User: The target is bacterial peptide deformylase: MTSKIAQLGHPILKTKAKSVSFPLTKEDKNDIAHLLTQVAQSKGVGIAATQLYINKRIFIMCSKPNERYPDAPDMEPLVLINPEIVAMRGEPIKGWEGCLSVPAIRGLVPRSPTIDVQFFDIAGECHHITYYGFLARIFQHELDHLEGKTFVDRVESTADLMSETEWYRQHVN

The starting nanobody is: QLQLVESGGGLVQAGGSMRLSCAASRNIRKYDMGWHRQAPGKQRELVAKISKKGIKYADSVKGRFTISRDNTKNTVYLQMNSLKVEDTAVYYCAAFNEEFGVIYWGQGTQVTVSS

In silico complex, binder last:
Amino acid sequence: MTSKIAQLGHPILKTKAKSVSFPLTKEDKNDIAHLLTQVAQSKGVGIAATQLYINKRIFIMCSKPNERYPDAPDMEPLVLINPEIVAMRGEPIKGWEGCLSVPAIRGLVPRSPTIDVQFFDIAGECHHITYYGFLARIFQHELDHLEGKTFVDRVESTADLMSETEWYRQHVN
Amino acid sequence: QLQLVESGGGLVQAGGSMRLSCAASRNIRKYDMGWHRQAPGKQRELVAKISKKGIKYADSVKGRFTISRDNTKNTVYLQMNSLKVEDTAVYYCAAFNEEFGVIYWGQGTQVTVSS
Repeated sequence: MTSKIAQLGHPILKTKAKSVSFPLTKEDKNDIAHLLTQVAQSKGVGIAATQLYINKRIFIMCSKPNERYPDAPDMEPLVLINPEIVAMRGEPIKGWEGCLSVPAIRGLVPRSPTIDVQFFDIAGECHHITYYGFLARIFQHELDHLEGKTFVDRVESTADLMSETEWYRQHVN
Repeated sequence: QLQLVESGGGLVQAGGSMRLSCAASRNIRKYDMGWHRQAPGKQRELVAKISKKGIKYADSVKGRFTISRDNTKNTVYLQMNSLKVEDTAVYYCAAFNEEFGVIYWGQGTQVTVSS
């Protein structure tokens, strides 16, 4: 059985992803299509390229309300190429995060509540956006993957980790 | 993705007038719209915002600047009258989606007011 999603401990998850050049190659476009397919199948709110063993600075934000994230905003999938945070504002706010690369565990992770970001779309156009709330959290989570980090690296203490079974019992019922 | 493109900036003498336009790539009916500015070495500040609740202006521009929107053209305007040297800045169009926690920014247009 071959894992489609890289699991915690795999070297790719510790790799700083490489910048993407424009115009996009056929391989780049195929990788993006693969990312879009996998995030849709997982019903996740995002996925980073390194989670699919792709060493490129690409991630998807795909927010829809679901069992894992009932308060998620409903948005169309967004492809972010060479994303970066240019500013962070506000005191960090803790929130529960989970990730397909860290199965059965959630963490209570501090994130900046407001971020100013830049990224390129598939046409190579640069976007300047401020995210706050849930989308700011997703962006920081996925950007961490491109820096070779997971949410486990960001919890303040192992006491802030919880099994997913117990998390559902306490927060969803 | 909503994109915003500002136009109409440039050089103007103090006491003069200038009109900025912001063209949006998509329908803006749902968005609160605004103009911000950033002078060299200063933080970006709100100039004017038009929302369902009404229009808000920075104190420094009240009575001189007027924001308006044309939803059928997906365009927002900033009419700037009685311009002062202190109004010199890069002016940015912004679209606010409070529900999703998103602000879309334009690339900016330079306004320079000479004495």

Where do they meet?

Advisor: Mainly along a target strand. With each chain numbered sequentially, binder G101 and I103 in the CDR3 loop, and W105 beyond it, form backbone hydrogen bonds with target Y132, T130 and H128, respectively. Binder F100 rests against the target loop at P73 and D74. All structures and binding changes here are computed predictions, not observations.

User: Binder E98 hydrogen-bonds to target Y132, as does G101's backbone. How does E98->D/G101->Y affect recognition?

Advisor: Predicted recognition suffers badly, and no reliable pose emerges. Aspartate may fall short of Y132, or tyrosine may crowd the site.

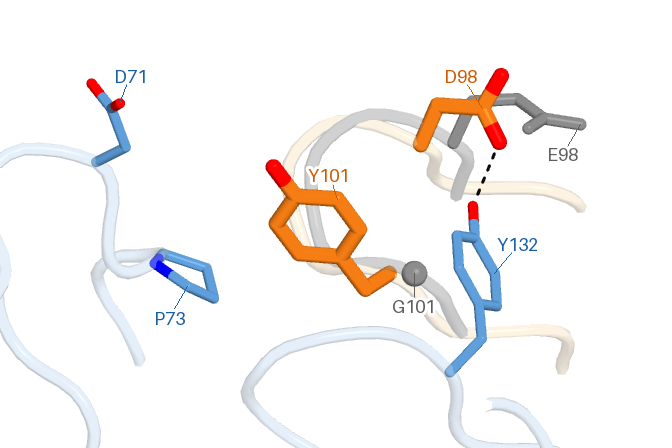
E98->D/G101->Y near target D71, P73 and Y132, with old side chains gray, new ones orange and target residues blue. Here and below, any dashes link polar atoms that lie close in one sampled model; the discussion ignores those that don't recur across predictions.

User: Binder G101 pairs with target Y132, and V102 lies against target Y131. What does G101->M/V102->L do to affinity?

Advisor: Predicted affinity hardly moves, so the start remains the running best. Methionine keeps the backbone bond and leans on Y132, while leucine also reaches target I129. Extra contact need not mean extra affinity.

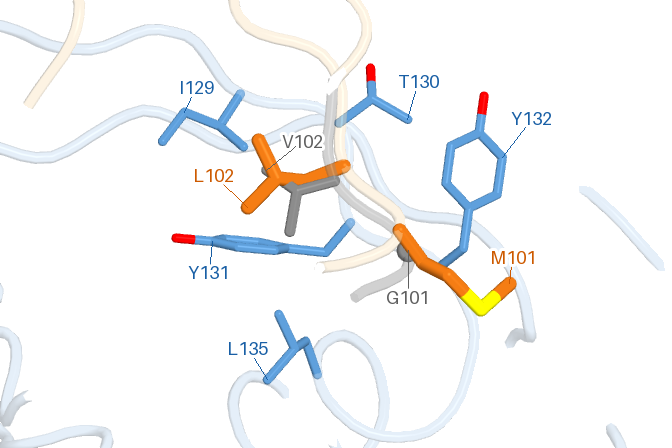
G101->M/V102->L beside target I129, Y131 and Y132.

User: How does E98->Y change binding, given that glutamate's bond to target Y132?

Advisor: It erodes predicted binding and leaves the pose uncertain. A bulky ring probably cannot reproduce the carboxylate's hydrogen bond.

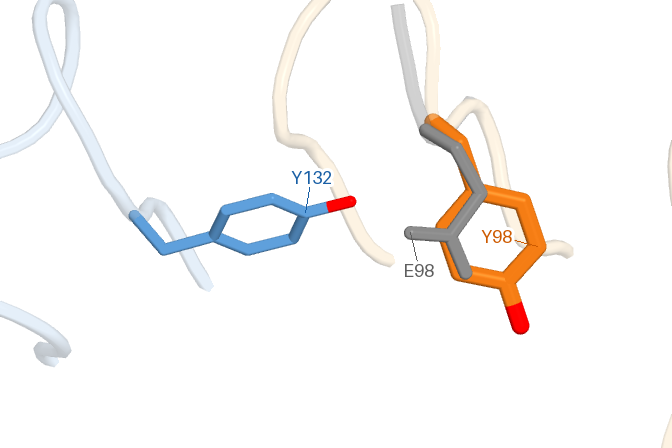
E98->Y beside target Y132.

User: Binder N97 grazes target Y132, and F100 rests on target P73 and D74. Where does N97->V/F100->K land relative to the running best?

Advisor: Far above it in the predictions, so both edits carry forward. Valine makes no lasting target contact, while lysine hydrogen-bonds to D74's backbone. Its positive charge may also suit that acidic residue, though this variant cannot separate the edits.

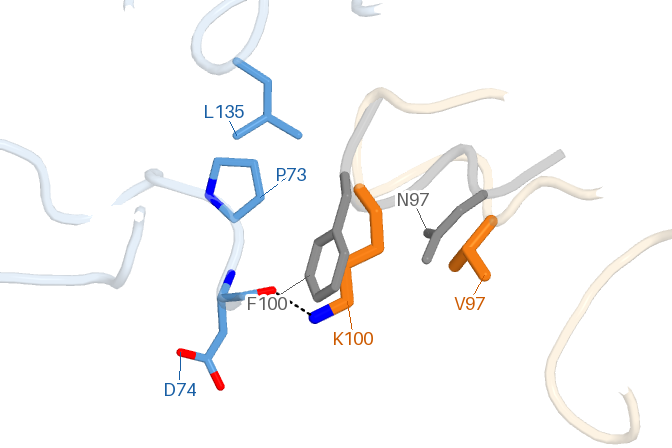
N97->V/F100->K near target P73, D74 and L135.

User: Binder K100 now bonds to target D74, while I103 pairs with target T130 and touches Y132. How does K100->L/I103->P affect recognition?

Advisor: Modelled recognition falls sharply, with no dependable pose. Leucine lacks lysine's amine and proline lacks a backbone NH, so both attachments may be disrupted.

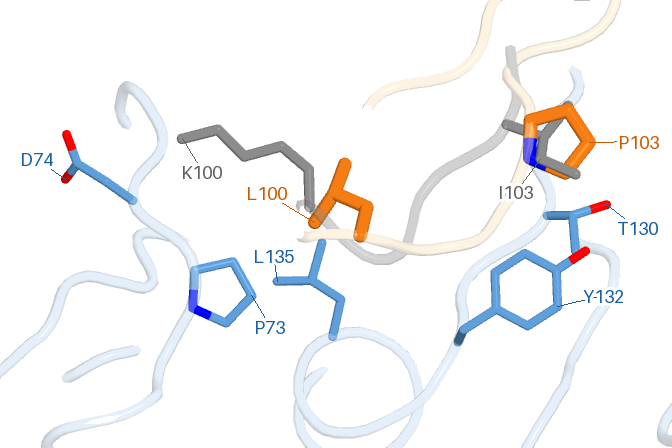
K100->L/I103->P laid onto the earlier pose, near target D74, T130 and Y132.

User: What does K100->A alone, replacing target D74's partner, do to affinity?

Advisor: It reduces predicted affinity. Alanine only brushes target P73 and L135, suggesting that lysine's reach and hydrogen bond matter.

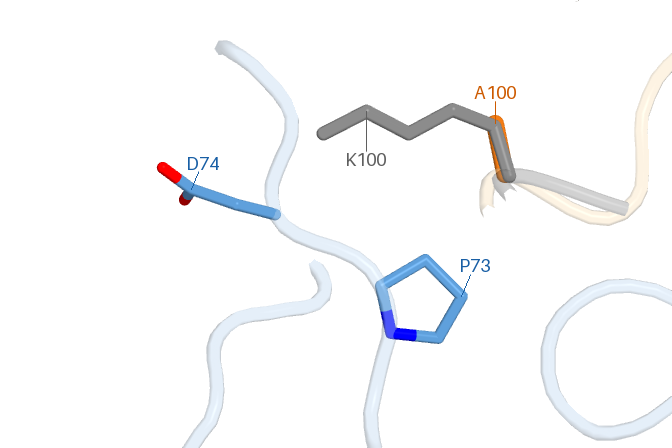
K100->A beside target P73 and D74.

User: Binder Y104 sits against target I129, and K100 bonds to target D74. How does K100->T/Y104->K change binding?

Advisor: Predicted binding erodes severely, and the pose is unresolved. Threonine is probably too short for D74, and lysine may cover hydrophobic I129 poorly.

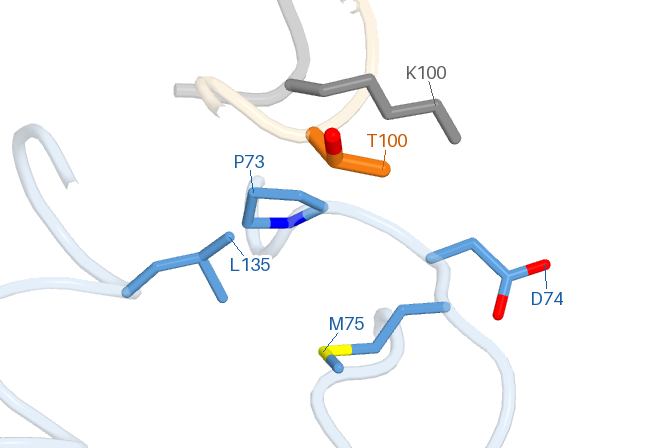
K100->T near target P73, D74, M75 and L135.

User: Where does G101->R/Y104->T land, changing the partners of target Y132 and I129?

Advisor: It is predicted below the running best. Arginine retains the backbone bond and lies along Y132, and threonine still meets I129. Losing the aromatic ring may be the cost, but arginine could contribute.

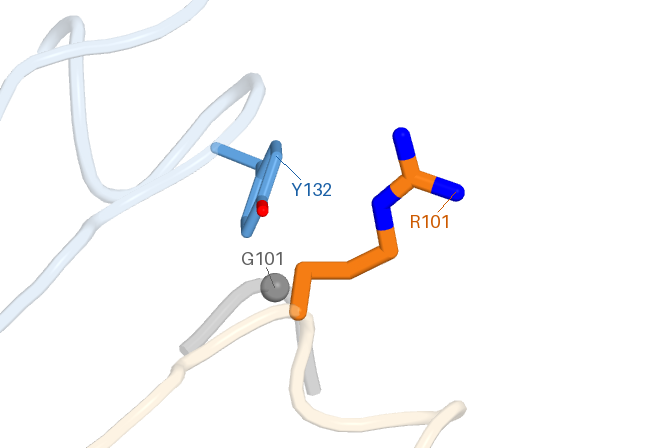
G101->R beside target Y132.

User: How does K100->W/I103->W affect recognition, replacing the residues that meet target D74 and target T130 and Y132?

Advisor: Predicted recognition suffers greatly, and the binder cannot be placed reliably. The amine is gone, and two large rings may be hard to accommodate.

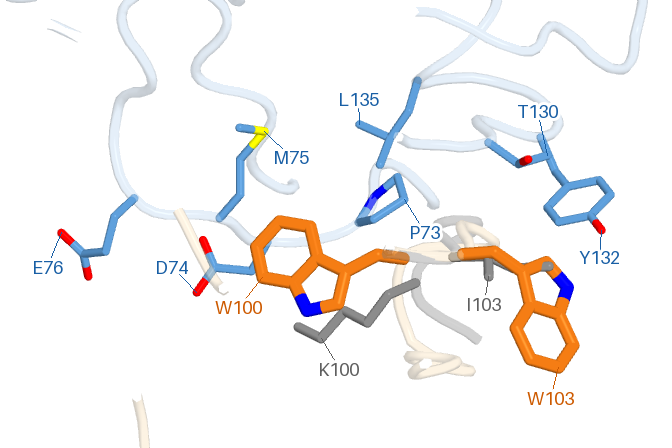
K100->W/I103->W laid onto the earlier pose, near target P73, D74, T130 and Y132.

User: Binder F96 has no stable target contact, and G101 meets target Y132 through its backbone. What does F96->E/G101->N do to affinity?

Advisor: It raises predicted affinity, and both edits join the running best. Asparagine keeps the backbone bond and nestles among target P73, Y132 and L135, while glutamate skims Y132. Bridging loop and strand plausibly helps, although either edit could be responsible.

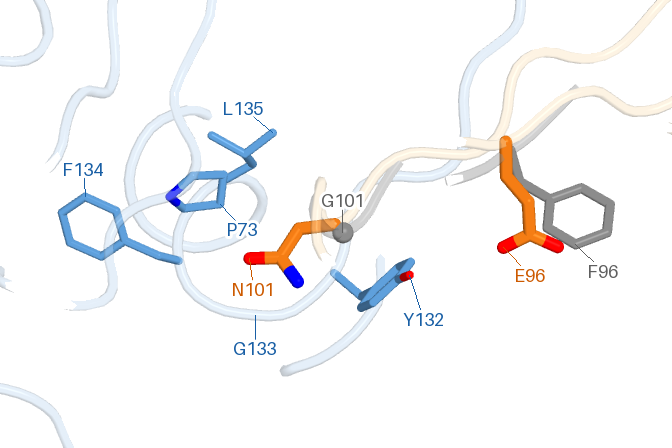
F96->E/G101->N near target P73, Y132 and L135.

User: How does K100->Y change binding, at the position bonded to target D74's backbone?

Advisor: Computed binding drops steeply. Tyrosine only grazes target P73, D74 and L135, apparently a poor substitute for lysine's charge and hydrogen bond.

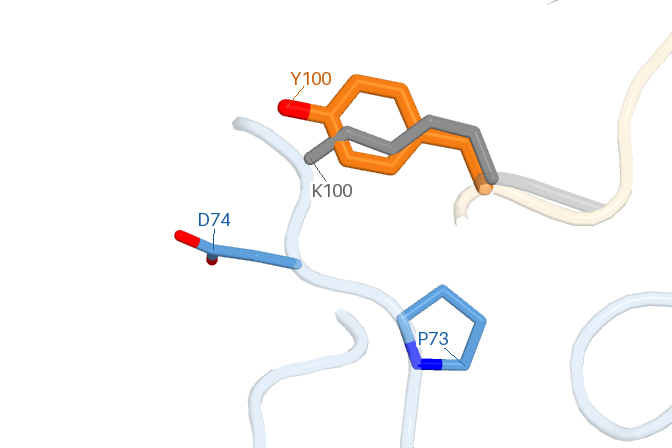
K100->Y beside target P73 and D74.

User: Binder V97 has no steady target partner, while K100 has target D74. Where does V97->N/K100->A land?

Advisor: On par in the predictions, so neither edit is kept. Asparagine brushes target Y132, and alanine target P73 and L135. Binder E96 gains a hydrogen bond to Y132, while binder N101 loses its L135 contact. The new bond may offset losing lysine.

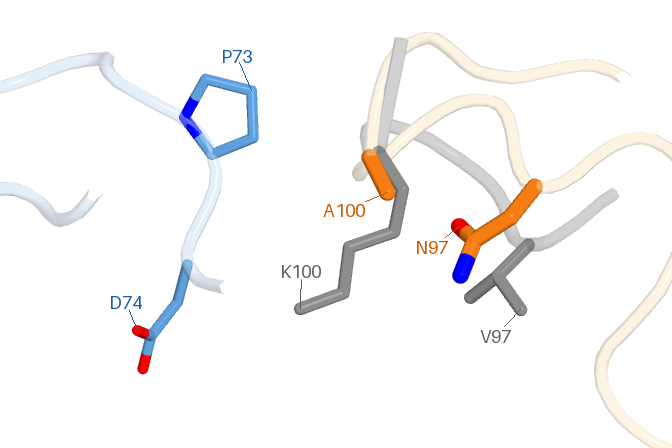
V97->N/K100->A near target P73 and D74.

User: Binder N101 touches target P73, Y132 and L135, and Y104 covers target I129. How does N101->S/Y104->F affect recognition?

Advisor: Predicted recognition suffers. Serine holds only the Y132 contacts, while phenylalanine still covers I129. The lost bridge is a likely cause, though tyrosine's hydroxyl may matter too.

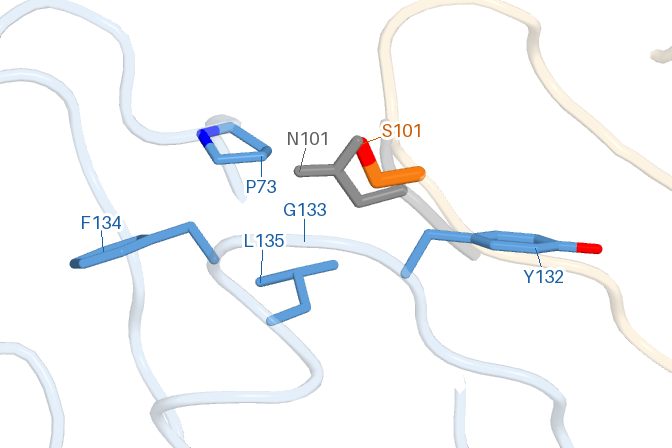
N101->S near target P73, Y132 and L135.

User: Binder V102 lies against target Y131. What does V102->F do to affinity?

Advisor: It lowers expected affinity. Phenylalanine touches the same residue, so the contacts do not explain the loss; perhaps the ring fits awkwardly.

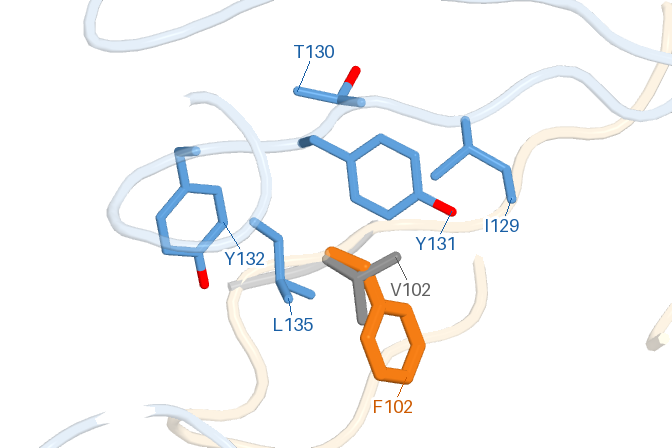
V102->F beside target I129, Y131 and L135.

User: How does K100->M change binding, given lysine's bond to target D74?

Advisor: It weakens modelled binding. Methionine merely skims target P73, D74 and L135. It is long and flexible like lysine, so the missing amine probably accounts for the difference.

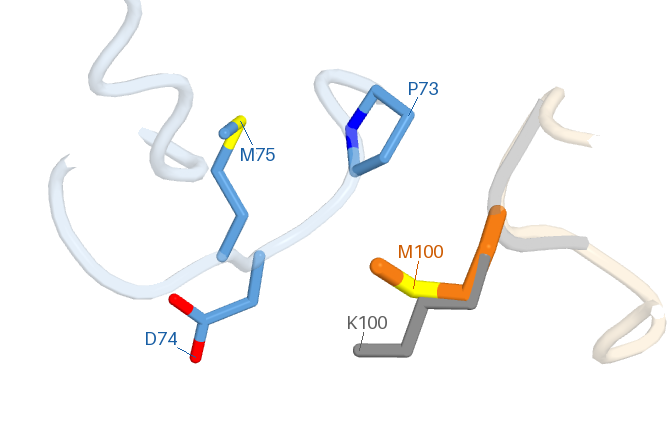
K100->M near target P73, D74 and M75.

User: Binder E99 lightly touches target P73, beside K100's bond to target D74. Where does E99->Y/K100->M land?

Advisor: Far below the running best, by prediction. Tyrosine grazes P73, and methionine again makes only faint contacts. The drop exceeds that of K100->M alone, suggesting that added bulk or lost charge at binder position 99 hurts.

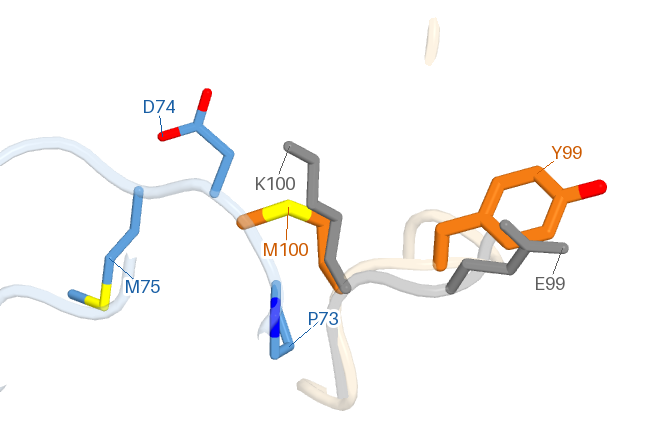
E99->Y/K100->M near target P73, D74 and M75.

User: How does E99->D, at that same light contact with target P73, affect recognition?

Advisor: Predicted recognition improves, making this the running best. Aspartate still only brushes P73, so the contacts offer no explanation. A shorter acid might favor the binder loop's bound shape.

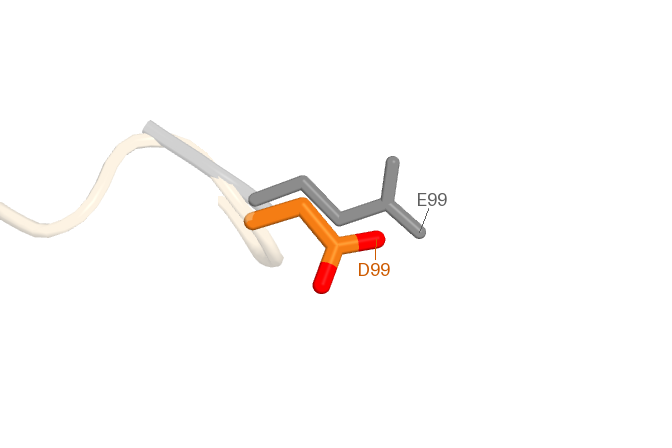
E99->D, with no target residue close enough to draw.

User: In this design, binder K100 only grazes target P73, D74 and L135, while N101 still bridges target P73, Y132 and L135. What does K100->V/N101->L do to affinity?

Advisor: It greatly reduces predicted affinity, leaving no trustworthy pose. Two branched hydrophobic residues may distort this polar turn, but their effects cannot be separated.

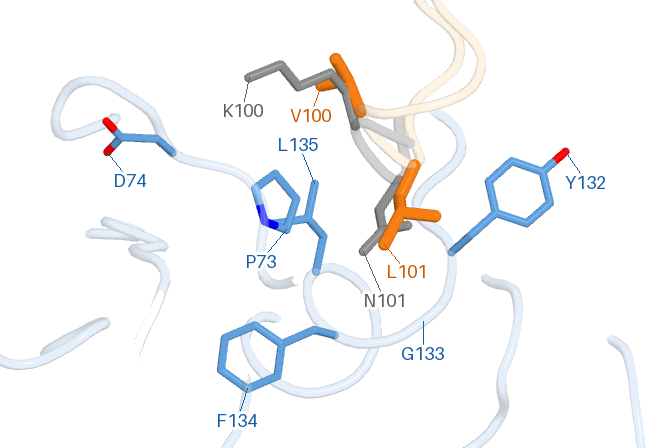
K100->V/N101->L near target P73, D74, Y132 and L135.

User: Which variant is best overall?

Advisor: The one carrying F96->E/N97->V/E99->D/F100->K/G101->N. It has a confidently modelled interface and is predicted to bind far better than the start.

Its sequence is: QLQLVESGGGLVQAGGSMRLSCAASRNIRKYDMGWHRQAPGKQRELVAKISKKGIKYADSVKGRFTISRDNTKNTVYLQMNSLKVEDTAVYYCAAEVEDKNVIYWGQGTQVTVSS

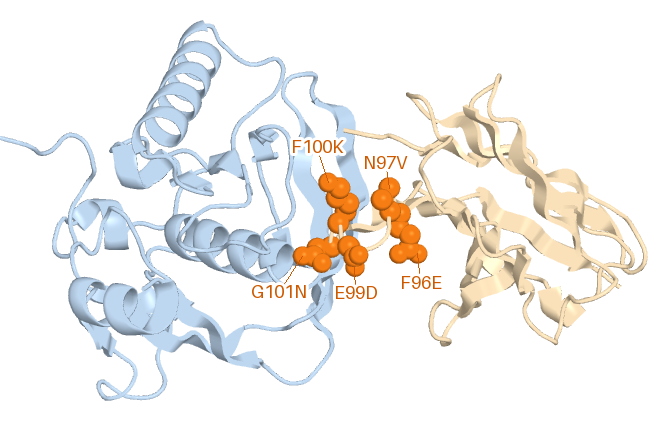
The final complex, with the target pale blue, the binder pale orange and side chains that differ from the start as orange spheres.

User: What does this target want from a binder?

Advisor: The predictions favor backbone pairing along its strand, with binder N101, I103 and W105 bonded to target Y132, T130 and H128. Hydrophobic side chains accompany that pairing: a modest aliphatic residue at 102 against target Y131, I103 against T130, and aromatic Y104 and W105 against I129. Binder Q1 and Q3 add contacts around target H127.

Toward the target loop, they favor a polar turn: asparagine at 101, glutamate retained at 98, aspartate at 99 and lysine at 100. Lysine beats every single replacement tried, although its bond to target D74 is absent from the final model and alanine is tolerated alongside binder E96 and N97. Support for binder E96, V97 and N101 comes only from paired edits.

The predictions disfavor tyrosine at 98, 99 or 100, methionine at 100 and phenylalanine at 102. Every variant altering I103 or Y104 also ranks lower, always with a second edit, so keeping both is the cautious choice.